The starting design is a 90-residue helical minibinder that rests its first and third helices against the endoribonuclease YbeY from Desulfofervidus auxilii. All structures and outcomes here are computed predictions, untested by experiment.

Target sequence: MKVRIKCSLSHPILTKNIAQKAKLLLTTLGLVNTELSIVLVNDEEMKRLNQQYRHKNVPTNVLSFGMHEGNLQGINPDLLGDIVISLETAQREAVECGFSLEEMIDFYLIHGLLNLLGCYSDNPEHERKMRQLWRVLKHQPYWEEEQNGKVGS

Starting binder sequence: GEFQRLRRGYRAVRRQMREAAKDLPKAEKEEILKDALKLIQELQKQALKFHKEKKKAGDEKMAADTFELMGMMAMAVQDIEVMQEKVAAE

Modelled complex:
């Protein structure tokens, strides 16, 4: 599997953690021969992308572009698609929802990934998958924490 | 209990979203989504309050379960807003 991250806002600390979490999620889903692109943007860039690809003139928190959307660009059969996250929207919504920025991004990542797989929130399986993937990330807290030589299993 | 009431409310919003995805008149879809958004936003406030109460009480399992539900609620708000934009463009 390959996880590519572009960050137009120069947030290198976030990119390492997000890449590791995305690889864990892909492994959990059995998608070991796939490529995923994650793009971190500001609201202005998100609004521009939303206008370009969805013909909408509003910002949004996450966009997902699958290989099966825009079909004329499907030259790479291993590419699952793109997940675009607005960091500015994520920060505002984190405050409103009572999350840290990292927690909000984790939910967006899971949600965007499920959308790429065709599992949308109106799908009965969506709740179960969201909960499964969230708990996988939670059970690996060392992605977000100091590895201080834990003993035990 | 309160967690189960919150989860039932979330699932009711999910059902409203599925109804609004059907082939219905634009005005009917708009009304369903307006009601769904209002309900989920109220549930978010209640879930946040309940989460804070359980966290303060040291009920780590219930606080974690409520936190998961809060995340699913936040994603549902995003999806409802996207659906409202799609319906408005019809």
């Amino acid at each position: 599997m390959k996880v590519r991250i572009k960050c137009s806002l120069s947030h290198p600390i976030l990119t390492k953690n997000i890449a590791q979490k995305a690889k864990l999620l892909l492994t959990t889903l059995g998608l070991v021969n796939t490529e995923l692109s994650i793009v971190l943007v500001n609201d202005e860039e998100m609004k521009r992308l939303n206008q370009q690809y969805r013909h909408k003139n509003v910002p949004t928190n996450v966009l997902s572009f699958g290989m099966h959307e825009g079909n004329l660009q499907g030259i790479n059969p291993d590419l699952l698609g793109d997940i675009v996250i607005s960091l500015e929207t994520a920060q505002r919504e984190a405050v409103e929802c009572g999350f840290s920025l990292e927690e909000m991004i984790d939910f967006y990542l899971i949600h965007g990934l499920l959308n790429l797989l065709g599992c949308y929130s109106d799908n009965p399986e969506h709740e179960r998958k969201m909960r499964q993937l969230w708990r996988v990330l939670k059970h690996q807290p060392y992605w977000e924490e100091e590895q201080n030589g834990k003993v035990g299993s | 209990g309160e967690f189960q009431r919150l989860r039932r409310g979330y699932r009711a919003v999910r059902r409203q979203m599925r109804e609004a995805a059907k082939d219905l008149p634009k005005a009917e879809k708009e009304e369903i989504l307006k009601d769904a958004l209002k309900l989920i936003q109220e549930l978010q406030k209640q879930a946040l309050k309940f989460h804070k109460e359980k966290k303060k009480a040291g009920d780590e399992k219930m606080a974690a379960d409520t936190f998961e539900l809060m995340g699913m609620m936040a994603m549902a708000v995003q999806d409802i807003e996207v659906m409202q934009e799609k319906v408005a463009a019809e």

On the binder's first helix, Arg11 and Arg14 form salt bridges with the target's Glu127. On the third, Phe67 and Met75 lie against largely aromatic surfaces, Glu68 pairs with the target's Arg135, and Gln78 and Asp79 hydrogen-bond to its His111. Each variant mutates the incumbent, the best design so far.

What happens with E68G, Q78H and E85D? The variant scores far below the starting design and has no reliable pose. Glycine cannot reproduce Glu68's salt bridge or its packing on the target's Trp134, and histidine may not match Gln78's hydrogen bonds, but the effects cannot be separated.

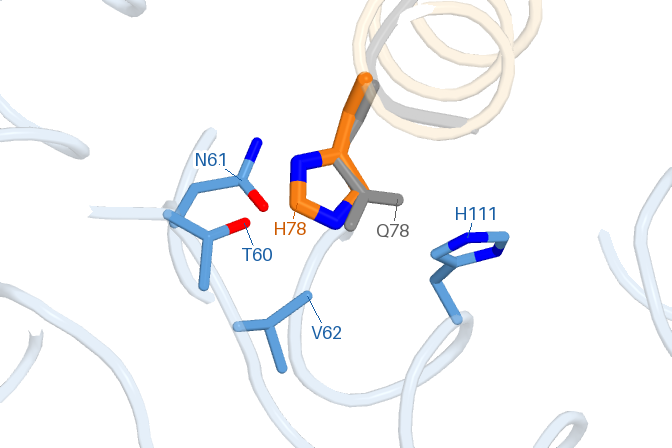
Q78H laid onto the earlier pose near target Asn61 and His111, with the old side chain gray, the new one orange and target residues blue. Dashes in these pictures mark polar contacts in a single prediction; a bond that most other predictions lack is treated as absent in the text.

How do A12R, R18I and A74S fare? The calculation strongly disfavors them. Binder position 12 stays clear of the target, Ile18 touches the target's Asp122 as arginine did, and Ser74 only grazes its Cys97. These small differences do not explain the drop.

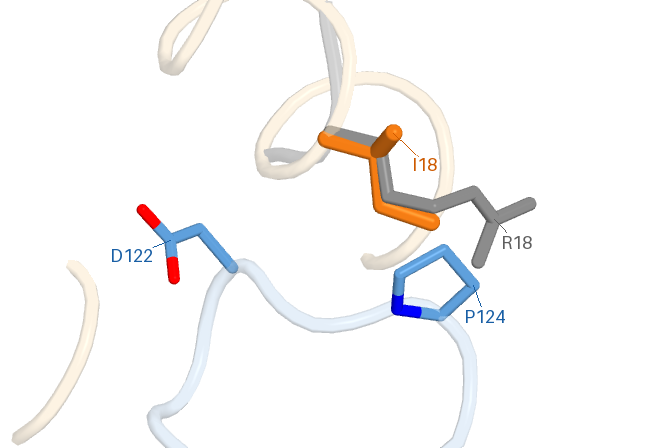
R18I beside target Asp122 and Pro124, with the old binder laid onto the new pose.

What does R11E do alone? It is predicted to be highly deleterious. A salt bridge with the target's Glu127 becomes a meeting of like charges, and the binder's Tyr10 loses its contact with that glutamate. Repulsion is the likely cause.

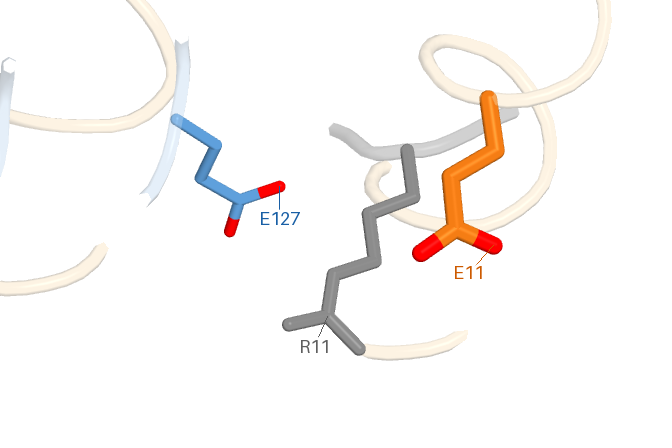
R11E beside target Glu127.

What about R14K, A64E and A74K? The score is essentially unchanged. Lys14 lacks arginine's bonds to the target's Glu127 and to the backbone of Ser121 and Asn123. Lys74 gains a salt bridge with the target's Glu93, which may compensate, while Glu64 contributes little contact.

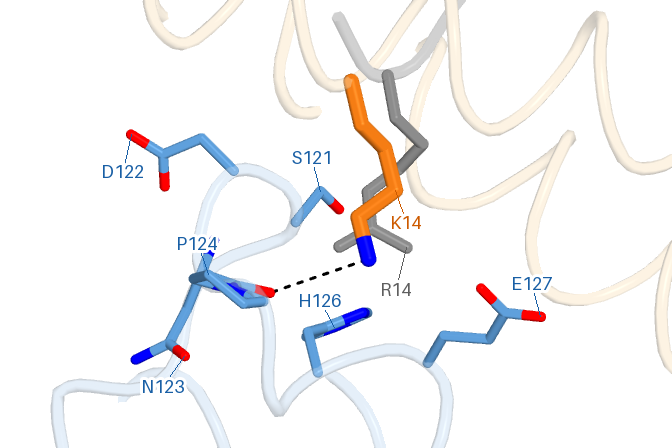
R14K near target Ser121, Asn123 and Glu127.

Where do E68I, M70I and Q78Y lead? The modelled interface deteriorates sharply. Ile68 still packs on the target's Trp134 but cannot pair with Arg135, and Ile70 keeps the contact with Phe99. Bulky Tyr78 lies against the target's Glu93, giving up the hydrogen bonds to Asn61 and His111. Either polar loss could matter.

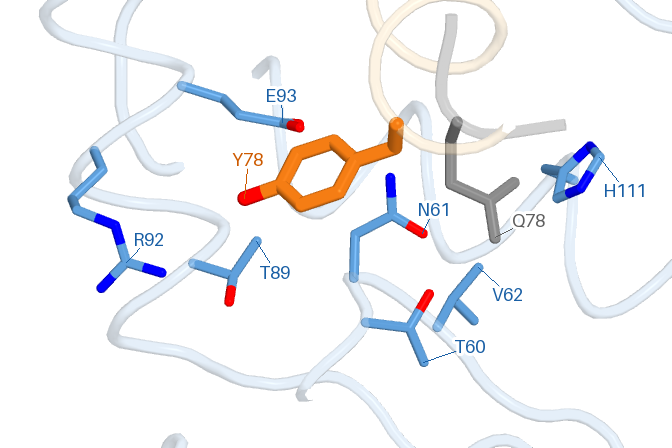
Q78Y among target Asn61, Glu93 and His111.

How does V82K compare? It scores above the starting design and becomes the incumbent. Valine had no steady contact, whereas the longer lysine brushes the target's Val62 and Asn115. The binder's Phe67 also gains packing on Phe107, so the benefit may be partly indirect.

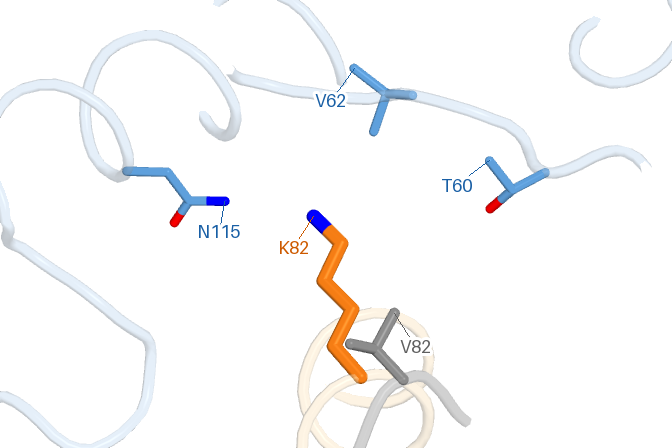
V82K near target Val62 and Asn115.

What comes of A21S, K82S and E85H? The set is predicted to be neutral. Ser21 sits lightly by the target's Ser121 and Asp122. Ser82 gains a hydrogen bond to its Asn57, while His85 loses glutamate's contact with Lys56, perhaps an even trade.

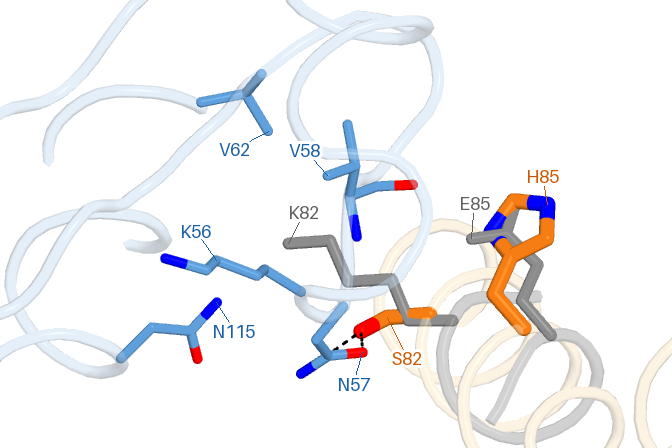
K82S and E85H near target Lys56, Asn57 and Val62.

What is the effect of E31K, M72I and Q78N? The modelled interface improves, and all three are carried forward. Lys31, on the second helix, is away from the target, and Ile72 packs on the target's Glu127 and Met130 as methionine did. Asn78 bonds to both Asn61 and His111, where the incumbent's glutamine bonded only to Asn61. The shorter amide may fit better, though it is not tested alone.

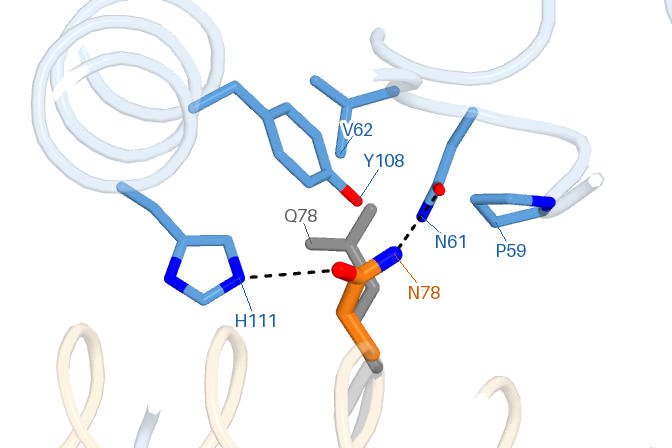
Q78N near target Asn61 and His111.

Does A74V make a difference? The calculation shows no real preference, and the incumbent stays. Valine packs on the target's Cys97 and Met104, in a spot alanine hardly reached. There appears to be room here, but little reward for filling it.

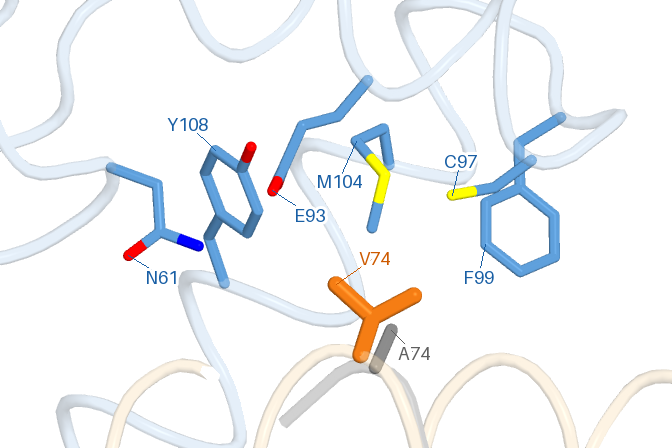
A74V near target Cys97, Phe99 and Met104.

How do E68K, A74Q and E85K turn out? The variant is far inferior by the score, and the pose shifts. Lys68 leaves the target's Arg135 for a surface including Tyr142 and Trp143, Gln74 and Lys85 make only glancing contacts, and the binder's Arg11 loses Glu127. Placing a positive charge opposite Arg135 plausibly helps displace the binder.

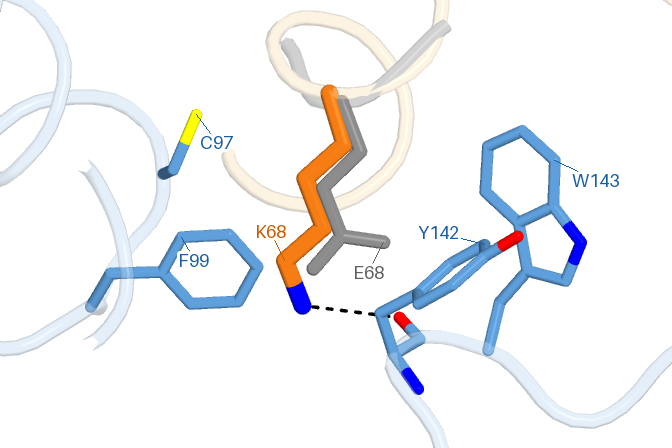
E68K near target Phe99, Tyr142 and Trp143, with the old binder laid onto the new pose.

What follows from R11Y, E68D and M70F? They score far below the incumbent, with no dependable pose. Tyrosine removes the charge that paired with the target's Glu127, aspartate shortens the reach toward Arg135, and phenylalanine adds rigid bulk beside Phe99. Any of these might be responsible.

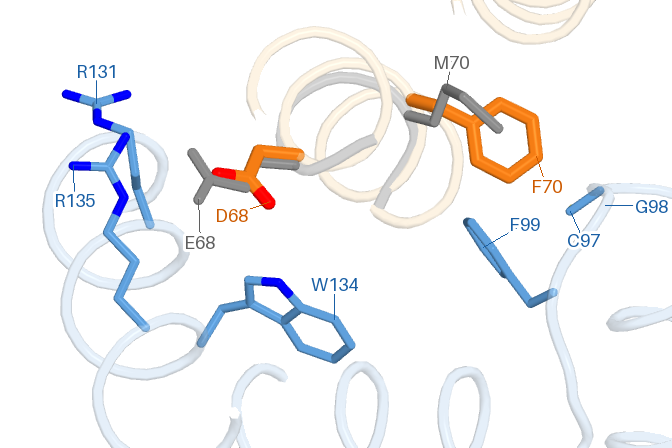
E68D and M70F laid onto the earlier pose near target Phe99, Trp134 and Arg135.

How are F67K, A74V and E85A judged? The calculation favors them, making this the incumbent. Lys67 keeps phenylalanine's packing on the target's Phe99 and Trp134 and adds a salt bridge with Glu103. Its hydrocarbon stem and charged tip seem suited to this mixed surface. Val74 makes only light contacts, and Ala85 packs on the target's Arg54. Since A74V alone was neutral, the gain probably involves the other mutations.

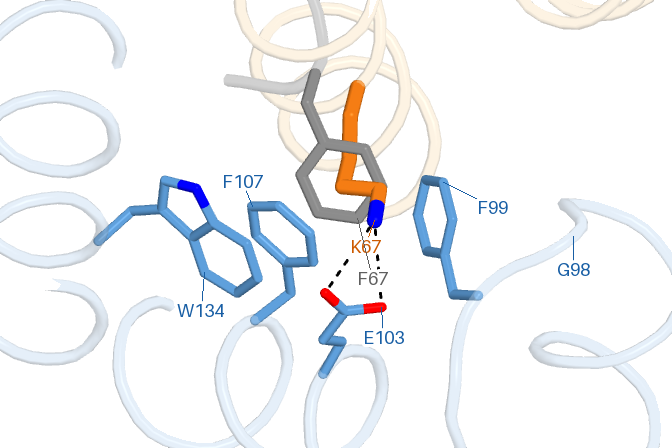
F67K among target Phe99, Glu103 and Trp134.

What do M17W, E68K and A76R bring? The modelled interface deteriorates greatly. Trp17 keeps methionine's contacts with the target's Ser121 and Asp122, and Arg76 merely skims the surface. Lys68 loses hold of the target's Trp134 and Arg135, and the binder's Arg11 parts from Glu127. Charge reversal at 68 is again a suspect.

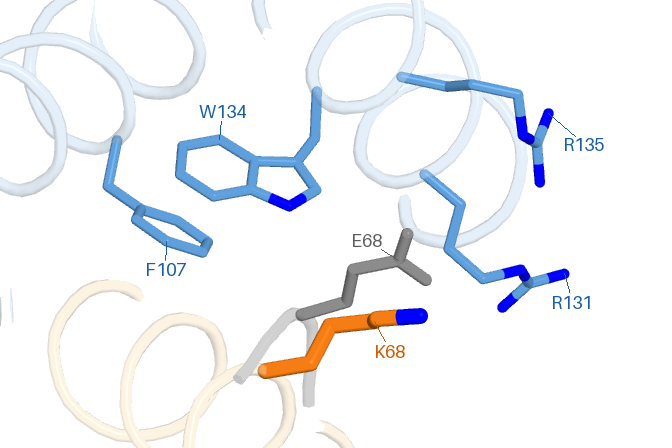
E68K near target Trp134 and Arg135.

How does D79M perform? This single mutation is predicted to be very deleterious. Aspartate hydrogen-bonded to both the backbone and side chain of the target's Ser121, whereas methionine only rests against it. The binder's Met75 also loses Phe107, suggesting that those bonds help seat the third helix.

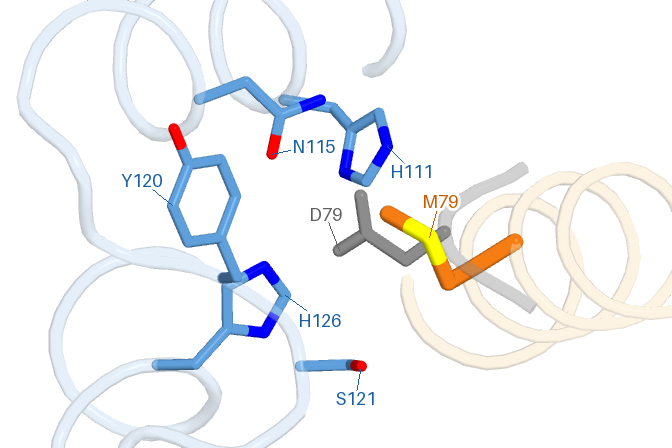
D79M near target His111, Tyr120 and Ser121.

What results from K67L, E68M and V74D? The variant is heavily disfavored, and its pose is too uncertain to read. Leu67 and Met68 cannot form the salt bridges to the target's Glu103 and Arg135, and Asp74 would bring a negative charge near its Glu93. Each is a plausible liability.

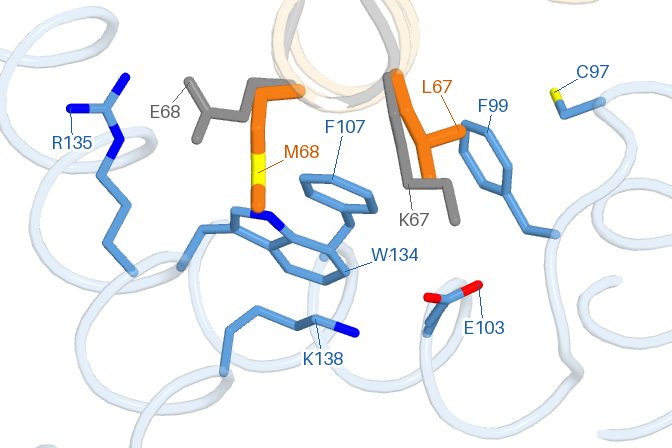
E68M and K67L laid onto the earlier pose near target Glu103, Trp134 and Arg135.

And R14V, R18Y and M70K? They score about level with the incumbent, which is kept. Val14 loses the salt bridge to the target's Glu127 but still packs on Asp122 and Pro124, and Tyr18 loosens contact with Asp122. Lys70 stays on Phe99 and bonds to the backbone of Cys97. As with R14K, the salt bridge from position 14 looks dispensable, at least alongside these changes.

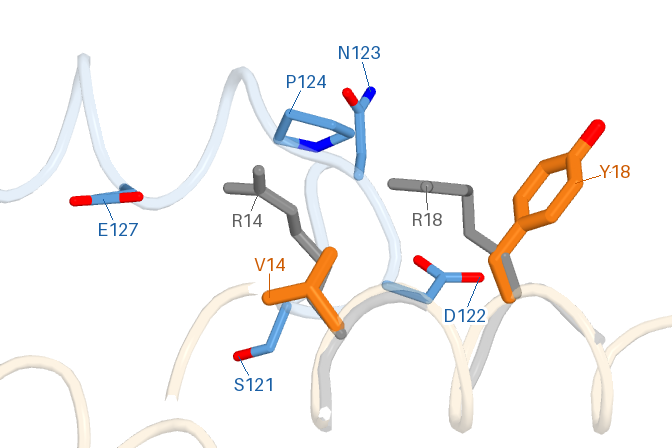
R14V and R18Y near target Asp122, Pro124 and Glu127.

Where do R11H, K67W and V74W stand? They are inferior by the score. His11 and Trp67 replace salt bridges with hydrogen bonds to the target's Glu127 and Glu103, respectively. Trp74 packs broadly around the target's Cys97, but the binder's Leu48 and Met70 lose that residue. The added bulk may simply displace existing contacts.

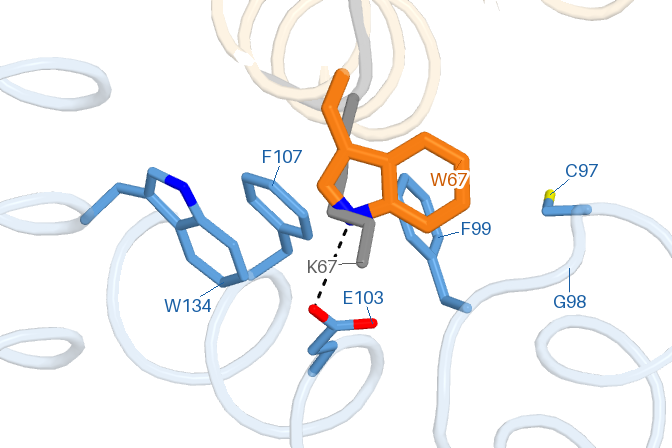
K67W near target Gly98, Phe99 and Glu103.

What does K55L change? It is predicted to be neutral and is not kept. This second-helix lysine only brushed the target's Gly98, and leucine makes no steady contact, so little seems to be at stake.

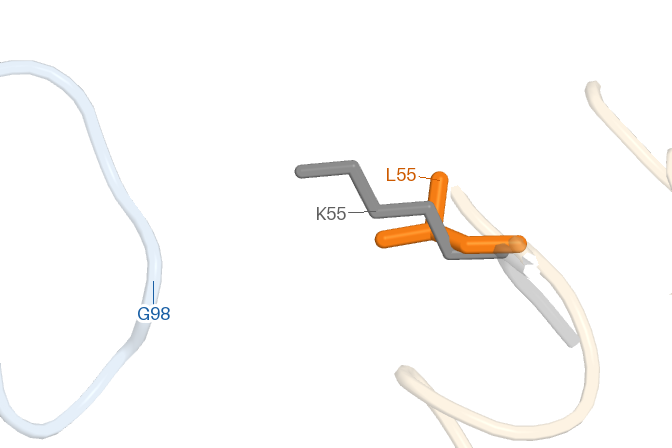
K55L near target Gly98.

The best design overall combines V82K, E31K, M72I, Q78N, F67K, A74V and E85A. It scores far above the start, with a confidently predicted interface.

Final binder sequence: GEFQRLRRGYRAVRRQMREAAKDLPKAEKEKILKDALKLIQELQKQALKFHKEKKKAGDEKMAADTKELMGIMVMAVNDIEKMQAKVAAE

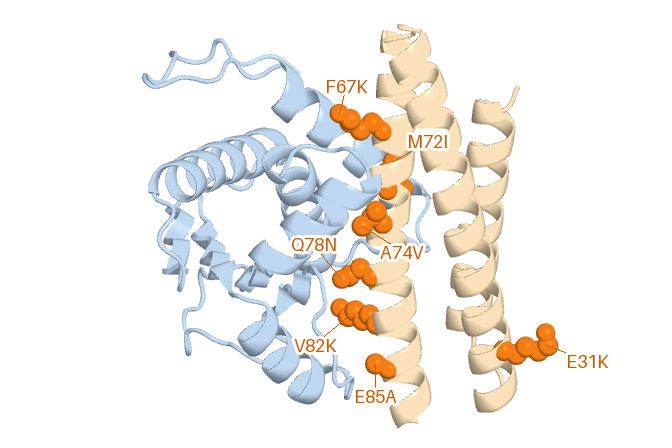
The final complex, with the target pale blue, the binder pale orange and side chains that differ from the start as orange spheres.

The predictions favor a binder that combines nonpolar packing with well-placed polar partners. Met75 lies against the target's Phe107, Tyr108 and Met130, with Ile72 alongside, though position 75 was never varied. Single mutations support a positive residue at 11 facing the target's Glu127, a short hydrogen-bond acceptor such as Asp79 at its Ser121, and lysine over valine at 82, which ends up against Arg54.

Evidence from combined mutations favors Glu68 opposite the target's Arg135, Lys67 reaching across Phe99 and Trp134 to Glu103, and a small amide at 78 for Asn61 and His111. Binder positions 14, 55 and 74 appear more forgiving. The calculation argues against reversing the charge at 11, making 79 hydrophobic, or replacing Glu68, since every variant that altered that glutamate scored far lower, although always with other mutations present.